A phenylalanine on a short helix was the landmark of this site, touched by side chains from three strands of the starting binder. It belonged to the target, a bacterial HIT family hydrolase, and the binder was a 74-residue minibinder. All structures and changes in binding described here were computed, and none was checked by measurement.

Target sequence: MDDILWAPWRLAYIAENERERQERSARDEQNRVEVRPDGDPGCFLCQAVADPERKRRLVIGRSENTIALLNKFPYNNGHLLLAPLRHVGRLDRLSETEQAELTRELNRLVIRLEEKMRPHGFNIGLNLGHAAGAGLPGHLHWHIVPRWNGDTNFMTSIASTKVIPQALEALWEILAEPS

Starting binder sequence: FDRILPMKLSKEEAVKILLDIQQKGPDAVESMIELGLGDATPLNVMIIEKDGEEYLAVKVKDGDEEETVAVKIQ

Folding the sequences together gives this model.
């Protein structure tokens, strides 16, 4: 407990490690779509941006330059990823329009999570680079992790488990925005 | 888990309970009664797979005691 980092989305990435990354990669290869120009076909965010099937990518909404989806390997229920549509890995490569839109969409997603799930708080942030635990350093994505009082020991109790697809799909049904 | 309850749920029942607890929190009284935990308050919930078995895991508080209980999904 005392050695747990205060970046809970990093724990979810660690749990996604070897076996689960192999399983996720194999499924993603089966459902592969042609990505945007300048996108990376191996990037799961670029795949989600290009895929018209929102549910299988857990996409809950998008704006002109951003996309939001449920994290398949969440720290808590409702753990969202928010990313630019472009495959860009550095903050200094985002346009001013993209930066403003990401901030507006962060706020909008927090409000939606408050309305649908009544969390007591949030951890919001991103990991830059591999040393900070970024699972996909080539494509920026913010973590939005809803938190409830008393939830810390629960995460320890269920470490080394994975959330089943049906639970993620049920959360998608309540969080997804109209097309 | 601190204990596994001596009951089983269908996947559909577990999802219903998951959403009820996540949306209502302490007000998810009927779901807690269905689990036989009517005197406890849910603090967190998740549906997980562990060692090839699926569980509804619920962190509960009863008075000053907290524990994580699990219900097997079949």
């Amino acid at each position: 407990m005392d050695d747990i980092l205060w970046a809970p989305w990093r724990l979810a990435y660690i749990a996604e490690n070897e076996r689960e990354r192999q399983e996720r990669s194999a499924r993603d290869e089966q459902n592969r779509v042609e990505v945007r120009p300048d996108g990376d076909p191996g990037c799961f965010l670029c795949q989600a941006v290009a895929d018209p099937e929102r549910k299988r990518r857990l996409v809950i909404g998008r704006s002109e330059n951003t996309i939001a989806l449920l994290n398949k390997f969440p720290y808590n229920n409702g753990h969202l990823l928010l990313a630019p549509l472009r495959h860009v890995g550095r903050l200094d490569r985002l346009s001013e329009t993209e930066q403003a839109e990401l901030t507006r969409e962060l706020n909008r997603l927090v409000i939606r999570l408050e309305e649908k799930m009544r969390p007591h708080g949030f951890n919001i942030g991103l990991n830059l680079g591999h040393a900070a635990g970024a699972g996909l350093p080539g494509h920026l994505h913010w973590h939005i992790v809803p938190r409830w009082n008393g939830d810390t020991n629960f995460m320890t109790s269920i470490a080394s488990t994975k959330v089943i697809p049906q639970a993620l799909e049920a959360l998608w049904e309540i969080l997804a925005e109209p097309s | 888990f601190d204990r596994i309850l001596p009951m089983k749920l269908s996947k559909e029942e577990a999802v219903k309970i998951l959403l009820d607890i996540q949306q209502k929190g302490p007000d998810a009284v009927e779901s807690m009664i269905e689990l036989g935990l009517g005197d406890a308050t849910p603090l967190n919930v998740m549906i997980i797979e562990k060692d090839g078995e699926e569980y509804l895991a619920v962190k509960v508080k009863d008075g000053d005691e907290e524990e994580t209980v699990a219900v097997k999904i079949q």

The binder's first strand paired with the target loop spanning Lys162 to Ile164, and its first helix lay against target Ala167 and Ala170. The phenylalanine was target Phe154. Each mutant made two replacements in the best design so far and was compared with it.

## Mutant 1: positions 11 and 24

The predicted verdict on p.Lys11Ser with p.Lys24Trp was an impaired binder. In the first helix, binder Lys11 had rested against target Ile164 and Gln166, while binder Lys24 had no stable contact. The mutant could not be placed reliably on the target. Serine may have been too short to replace lysine's packing, but the tryptophan could also have mattered.

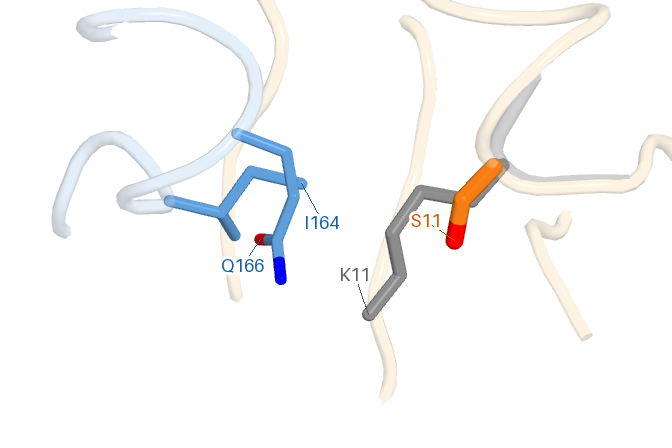
The p.Lys11Ser replacement, overlaid on the earlier pose near target Ile164 and Gln166, with the old side chain gray, the new one orange and target residues blue. Throughout, dashed lines are the polar contacts of just the one model drawn; the text counts only contacts that most of the models share.

## Mutant 2: positions 46 and 54

Applied to the starting design, p.Met46Leu and p.Glu54Val were predicted to strongly disfavor binding. Binder Met46 had reached from the first strand to target Asn76, Phe154, Ile158 and Val163, and binder Glu54 from the second strand to target Ile164. No dependable complex emerged. Leucine is hydrophobic too, but its shorter, branched shape may not have spanned methionine's patch.

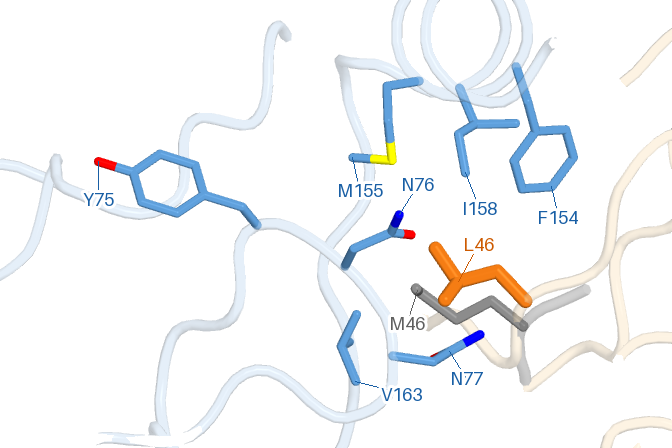
The p.Met46Leu replacement near target Asn76, Phe154, Ile158 and Val163.

## Mutant 3: positions 22 and 49

The mutant carrying p.Gln22Trp and p.Glu49Tyr was predicted to bind far less tightly. Binder Gln22, in the helix, had touched target Asn77, Met117 and Trp148. Binder Glu49 had made a backbone hydrogen bond and a salt bridge with target Lys162. The new arrangement was uncertain, but tyrosine could not supply that charge, and tryptophan may have crowded the helix interface.

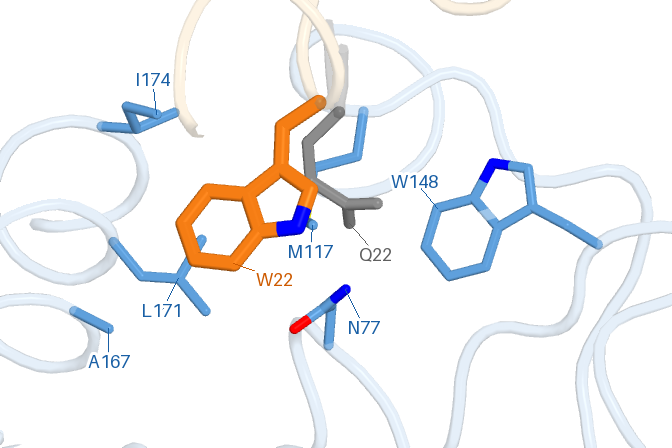
The p.Gln22Trp replacement near target Asn77, Met117 and Trp148.

## Mutant 4: positions 23 and 54

With p.Gln23Met and p.Glu54Asp, predicted binding weakened. Binder Gln23 had only grazed target Lys116, Arg118 and Ile174. Aspartate kept the charge of binder Glu54 but had one less methylene to lay against target Ile164. That lost reach was only a possible cause, since the mutant had no trustworthy placement.

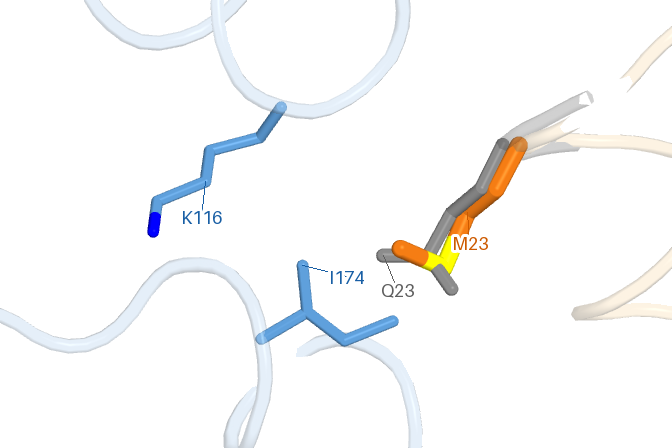
The p.Gln23Met replacement near target Lys116 and Ile174.

## Mutant 5: positions 23 and 48

With p.Gln23Phe and p.Ile48His in place, the modelled engagement of the target was far worse. Binder Gln23 had been peripheral, whereas binder Ile48, on the first strand, had packed against target Ile158 and Thr161. A polar histidine ring plausibly suited those methyl-bearing neighbors poorly, though no reliable structure showed it.

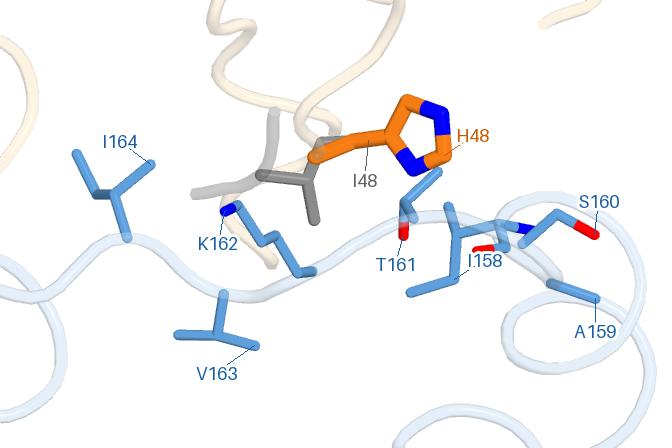
The p.Ile48His replacement, overlaid on the earlier pose near target Ile158 and Thr161.

## Mutant 6: positions 19 and 59

For p.Leu19Lys with p.Lys59Leu, the predicted call was greatly enhanced binding. On the second strand, binder Lys59 had touched target Phe154 and hydrogen-bonded to the backbone of target Gly150. Leucine gave up that bond and packed against target Trp148, Asp151 and Phe154. An uncharged, hydrophobic side chain probably suited the two aromatic rings better.

Binder Lys19 kept leucine's contact with target Ala170. Elsewhere, binder Phe1 and Asp2 gained contacts with target Ser157 and Asn153, while binder Gln22 shifted its packing toward target Leu171. Neither replacement could be credited alone, and both were carried forward.

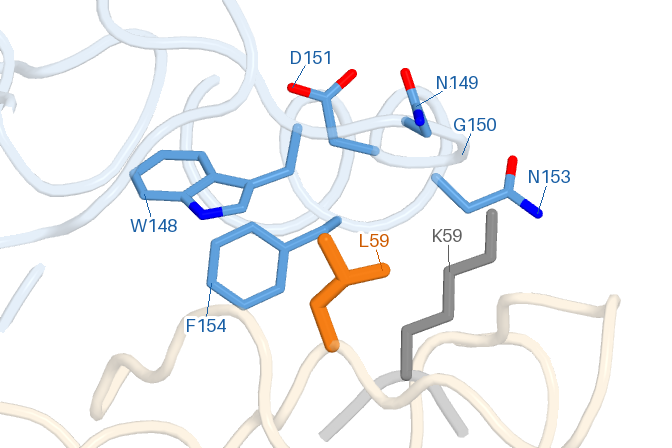
The p.Lys59Leu replacement near target Trp148, Gly150, Asp151 and Phe154.

## Mutant 7: positions 47 and 49

The computed verdict on p.Ile47Leu with p.Glu49Asp was an improved binder. These first-strand positions kept their backbone hydrogen bonds to target Ile164 and Lys162, respectively. Binder Ile47 had by now packed only against target Ile164, whereas leucine also reached target Ala167, perhaps because it branches farther from the backbone. Binder Glu54 regained its contact with target Ile164.

Binder Glu49 had already lost its salt bridge, so shortening it may have cost little. Both replacements were kept.

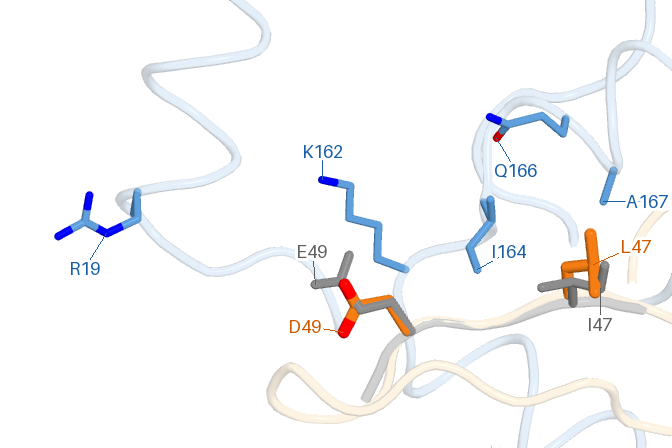
The p.Ile47Leu and p.Glu49Asp replacements near target Lys162, Ile164 and Ala167.

## Mutant 8: positions 49 and 50

Applied to the best design so far, p.Asp49Asn and p.Lys50Ile strongly disfavored predicted binding. Binder Asp49 had paired with the backbone of target Lys162, and binder Lys50 had leaned on target Thr161. The mutant's position was unresolved. Removing a negative charge near the target lysine may have hurt, as may putting a branched hydrophobic residue at the strand's end.

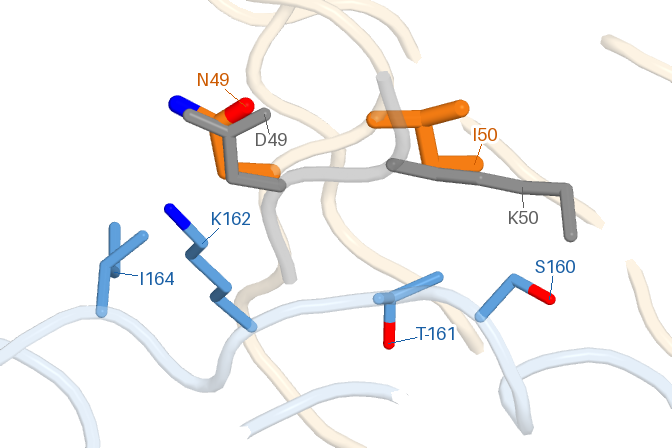
The p.Asp49Asn and p.Lys50Ile replacements near target Thr161 and Lys162.

## Mutant 9: positions 43 and 57

The mutant carrying p.Leu43Phe and p.Ala57Arg was expected to bind much less tightly. Binder Leu43 had packed against target His120 and Trp148, with a backbone hydrogen bond to the latter. Binder Ala57 had just brushed target Phe154. Both new residues were larger, which suggested crowding, but there was no credible complex to inspect.

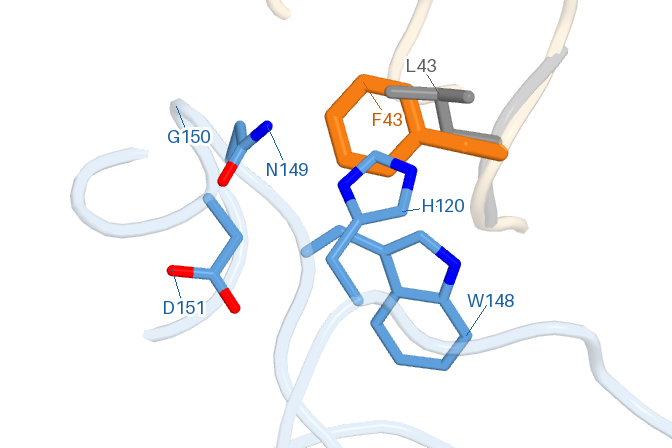
The p.Leu43Phe replacement, overlaid on the earlier pose near target His120 and Trp148.

## Mutant 10: positions 18 and 43

With p.Leu18Met and p.Leu43Glu, computed binding weakened. Binder Met18 touched target Ala167 as leucine had. Binder Glu43 kept the backbone bond to target Trp148 but lost the packing against that residue and target His120. Trading a hydrophobic side chain for a carboxylate beside these rings was the likelier cost, although the binder's helix also shed contacts.

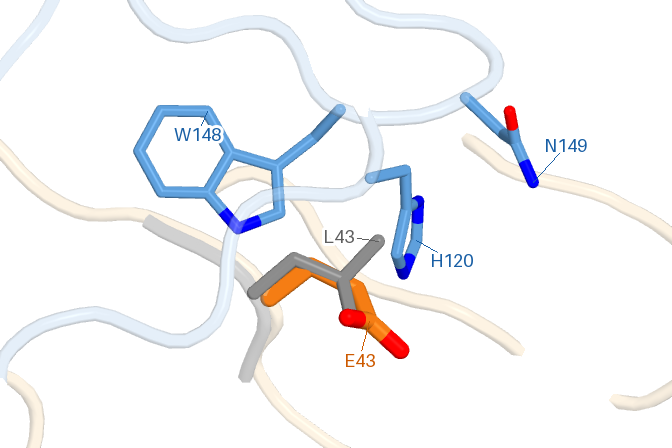
The p.Leu43Glu replacement near target His120 and Trp148.

## Mutant 11: positions 46 and 66

With p.Met46Lys and p.Glu66Lys in place, predicted engagement was far worse. Binder Met46 had contacted target Asn77, Ile158 and Val163. Lysine kept only Ile158 of these and added target Phe154, probably paying a penalty for bringing charge into a hydrophobic patch. On the third strand, binder Glu66 had rested on target Asn149 and Gly150, while its replacement merely skimmed the glycine.

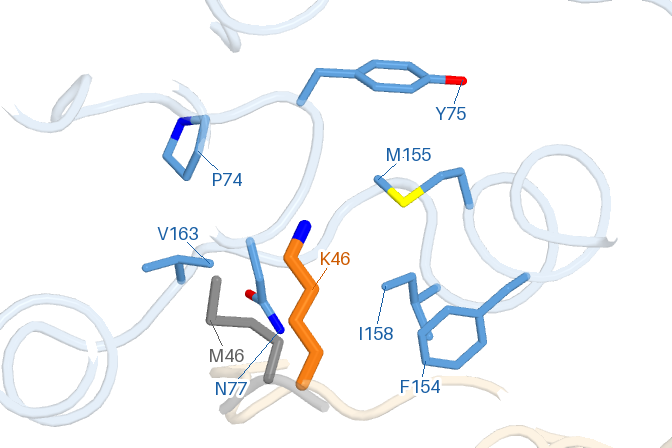
The p.Met46Lys replacement near target Asn77, Phe154, Ile158 and Val163.

## Mutant 12: positions 54 and 59

For p.Glu54Arg with p.Leu59Val, the predicted call was sharply reduced binding. Binder Glu54 had touched target Ile164, and binder Leu59 had covered target Trp148, Asp151 and Phe154. No convincing bound arrangement was found. Valine may have fallen short of the aromatic rings, or the charge reversal may have unsettled the second strand.

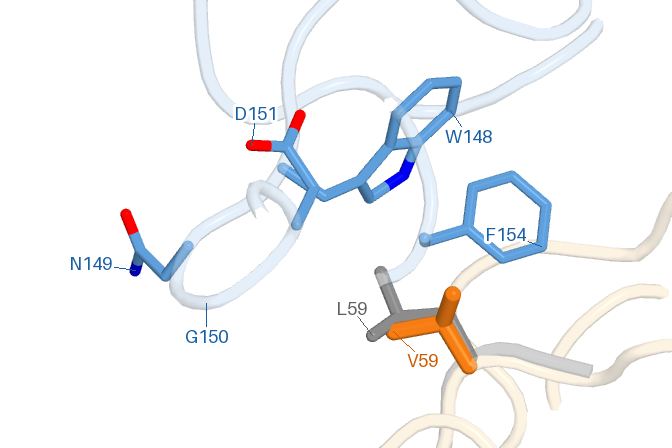
The p.Leu59Val replacement, overlaid on the earlier pose near target Trp148, Asp151 and Phe154.

## Mutant 13: positions 18 and 22

The mutant carrying p.Leu18Tyr and p.Gln22Ile was predicted to bind more tightly. Binder Leu18 had reached only target Ala167. Tyrosine added packing against target Asn77, Ala170 and Leu171, and hydrogen-bonded to that asparagine. One helical turn away, binder Ile22 lost glutamine's hydrogen bond to target Asn77 but packed against it and target Met117, while retaining target Leu171 and Ile174.

The pair appeared to divide the work, with tyrosine taking over the polar bond and isoleucine filling a mostly hydrophobic patch. Binder Lys19 also gained a salt bridge to target Glu173. Both replacements were carried forward.

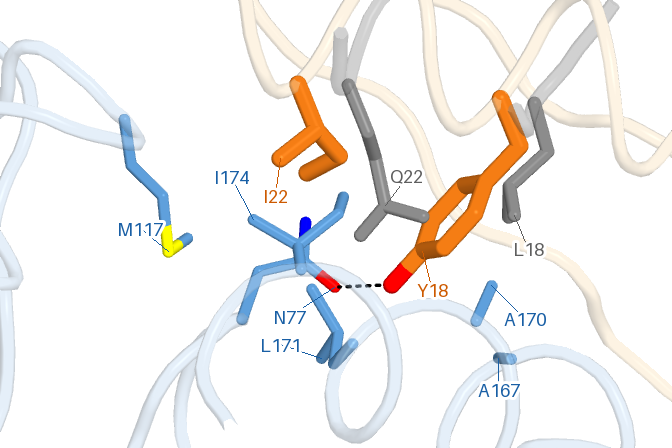
The p.Leu18Tyr and p.Gln22Ile replacements near target Asn77, Met117, Ala167, Leu171 and Ile174.

## Mutant 14: positions 22 and 45

With p.Ile22Leu and p.Val45Ser, modelled binding weakened. Binder Leu22 lost isoleucine's contacts with target Asn77 and Met117, gaining target Ala170 and a backbone bond to target Arg118. Binder Ser45 kept valine's backbone bond to target Asn77. Binder Tyr18 lost contact with target Leu171, and binder Lys19 lost its salt bridge, suggesting that the helix had shifted.

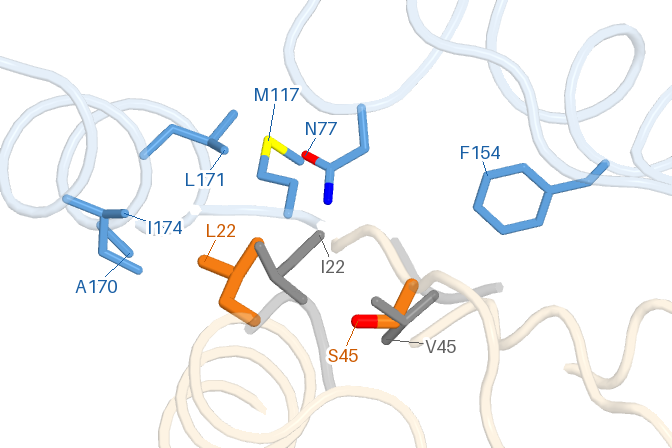
The p.Ile22Leu and p.Val45Ser replacements near target Asn77, Met117, Phe154 and Leu171.

## Mutant 15: positions 23 and 68

With p.Gln23Arg and p.Thr68Val in place, the binder was predicted to engage the target about as well as before. Binder position 23 still touched target Ile174, and binder position 68, on the third strand, still touched target Phe154. The altered chemistry brought no new contact, and neither replacement was kept.

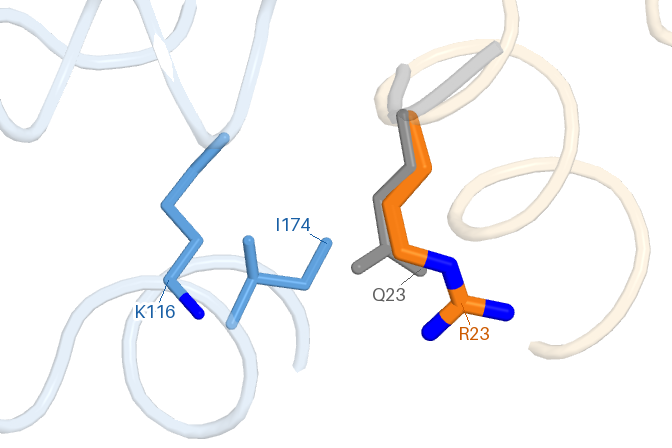
The p.Gln23Arg replacement near target Lys116 and Ile174.

## Mutant 16: positions 22 and 45

For p.Ile22Leu with p.Val45Ala, the predicted call was reduced binding. Binder Leu22 again exchanged target Asn77 and Met117 for Ala170, while binder Ala45 preserved the backbone bond. Binder Tyr18 lost packing against target Asn77 and Leu171. The recurrence pointed to leucine's shape, but both leucine mutants also removed binder Val45, so the causes remained entangled.

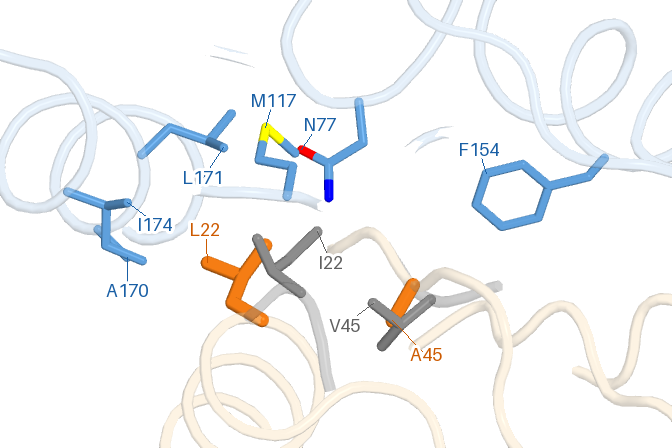
The p.Ile22Leu and p.Val45Ala replacements near target Asn77, Met117, Phe154 and Ala170.

## Mutant 17: positions 47 and 49

The predicted verdict on p.Leu47Phe with p.Asp49Glu was an impaired binder. Binder Phe47 kept leucine's packing and added target Gln166, but lost the backbone hydrogen bond to target Ile164. Binder Glu49 retained the bond to target Lys162. The bulky ring may have pried the strand away, making the extra contact a poor trade.

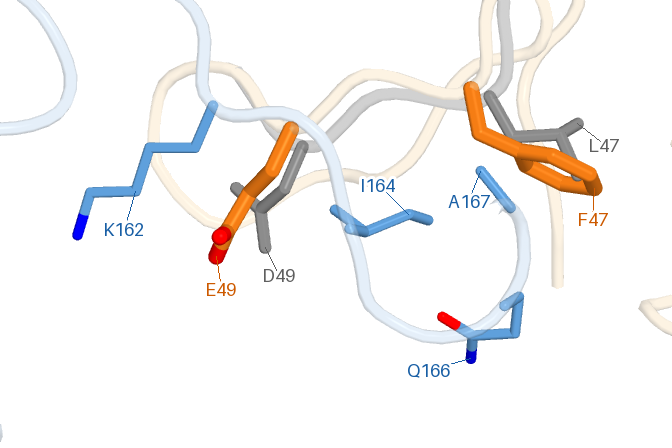
The p.Leu47Phe and p.Asp49Glu replacements near target Lys162, Ile164, Gln166 and Ala167.

## What the predictions favored

Mutant 13 was the best design overall, with a confidently modelled interface and far better predicted binding than the start. It carried p.Leu18Tyr, p.Leu19Lys, p.Gln22Ile, p.Ile47Leu, p.Glu49Asp and p.Lys59Leu.

Final binder sequence: FDRILPMKLSKEEAVKIYKDIIQKGPDAVESMIELGLGDATPLNVMLIDKDGEEYLAVLVKDGDEEETVAVKIQ

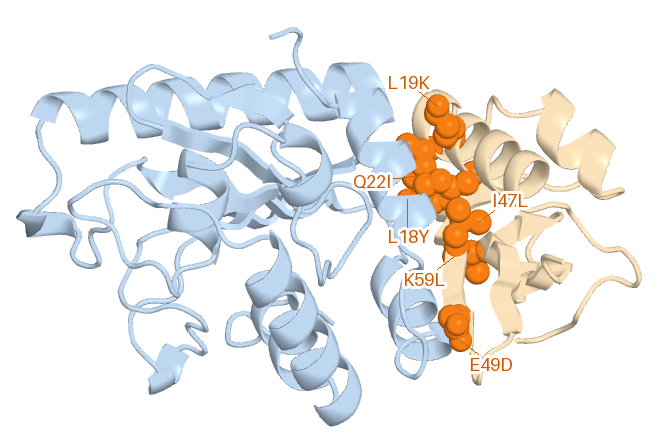
The final complex, with the target pale blue, the binder pale orange and side chains that differ from the start as orange spheres.

The predictions favored a binder strand whose backbone bonded to target Asn77, Ile164 and Lys162 through positions 45, 47 and 49, best occupied by valine, leucine and aspartate. Around target Phe154 and Ile158, they favored hydrophobic side chains with sufficient reach, namely binder Met46, Ile48 and Leu59. On the binder's helix, they favored Tyr18 for both packing and hydrogen bonding, Ile22 against target Met117 and Leu171, and Lys19 opposite target Glu173.

Because replacements came in pairs, the warnings were inferences. The predictions argued against charge at binder positions 43 and 46, a polar ring at 48, and added bulk at 47 or 57. Every mutant that replaced binder Glu54 or removed the acid at 49 also fared worse. Shape appeared to matter as much as hydrophobicity, since designs with leucine in place of binder Met46 or Ile22 were predicted to bind less well.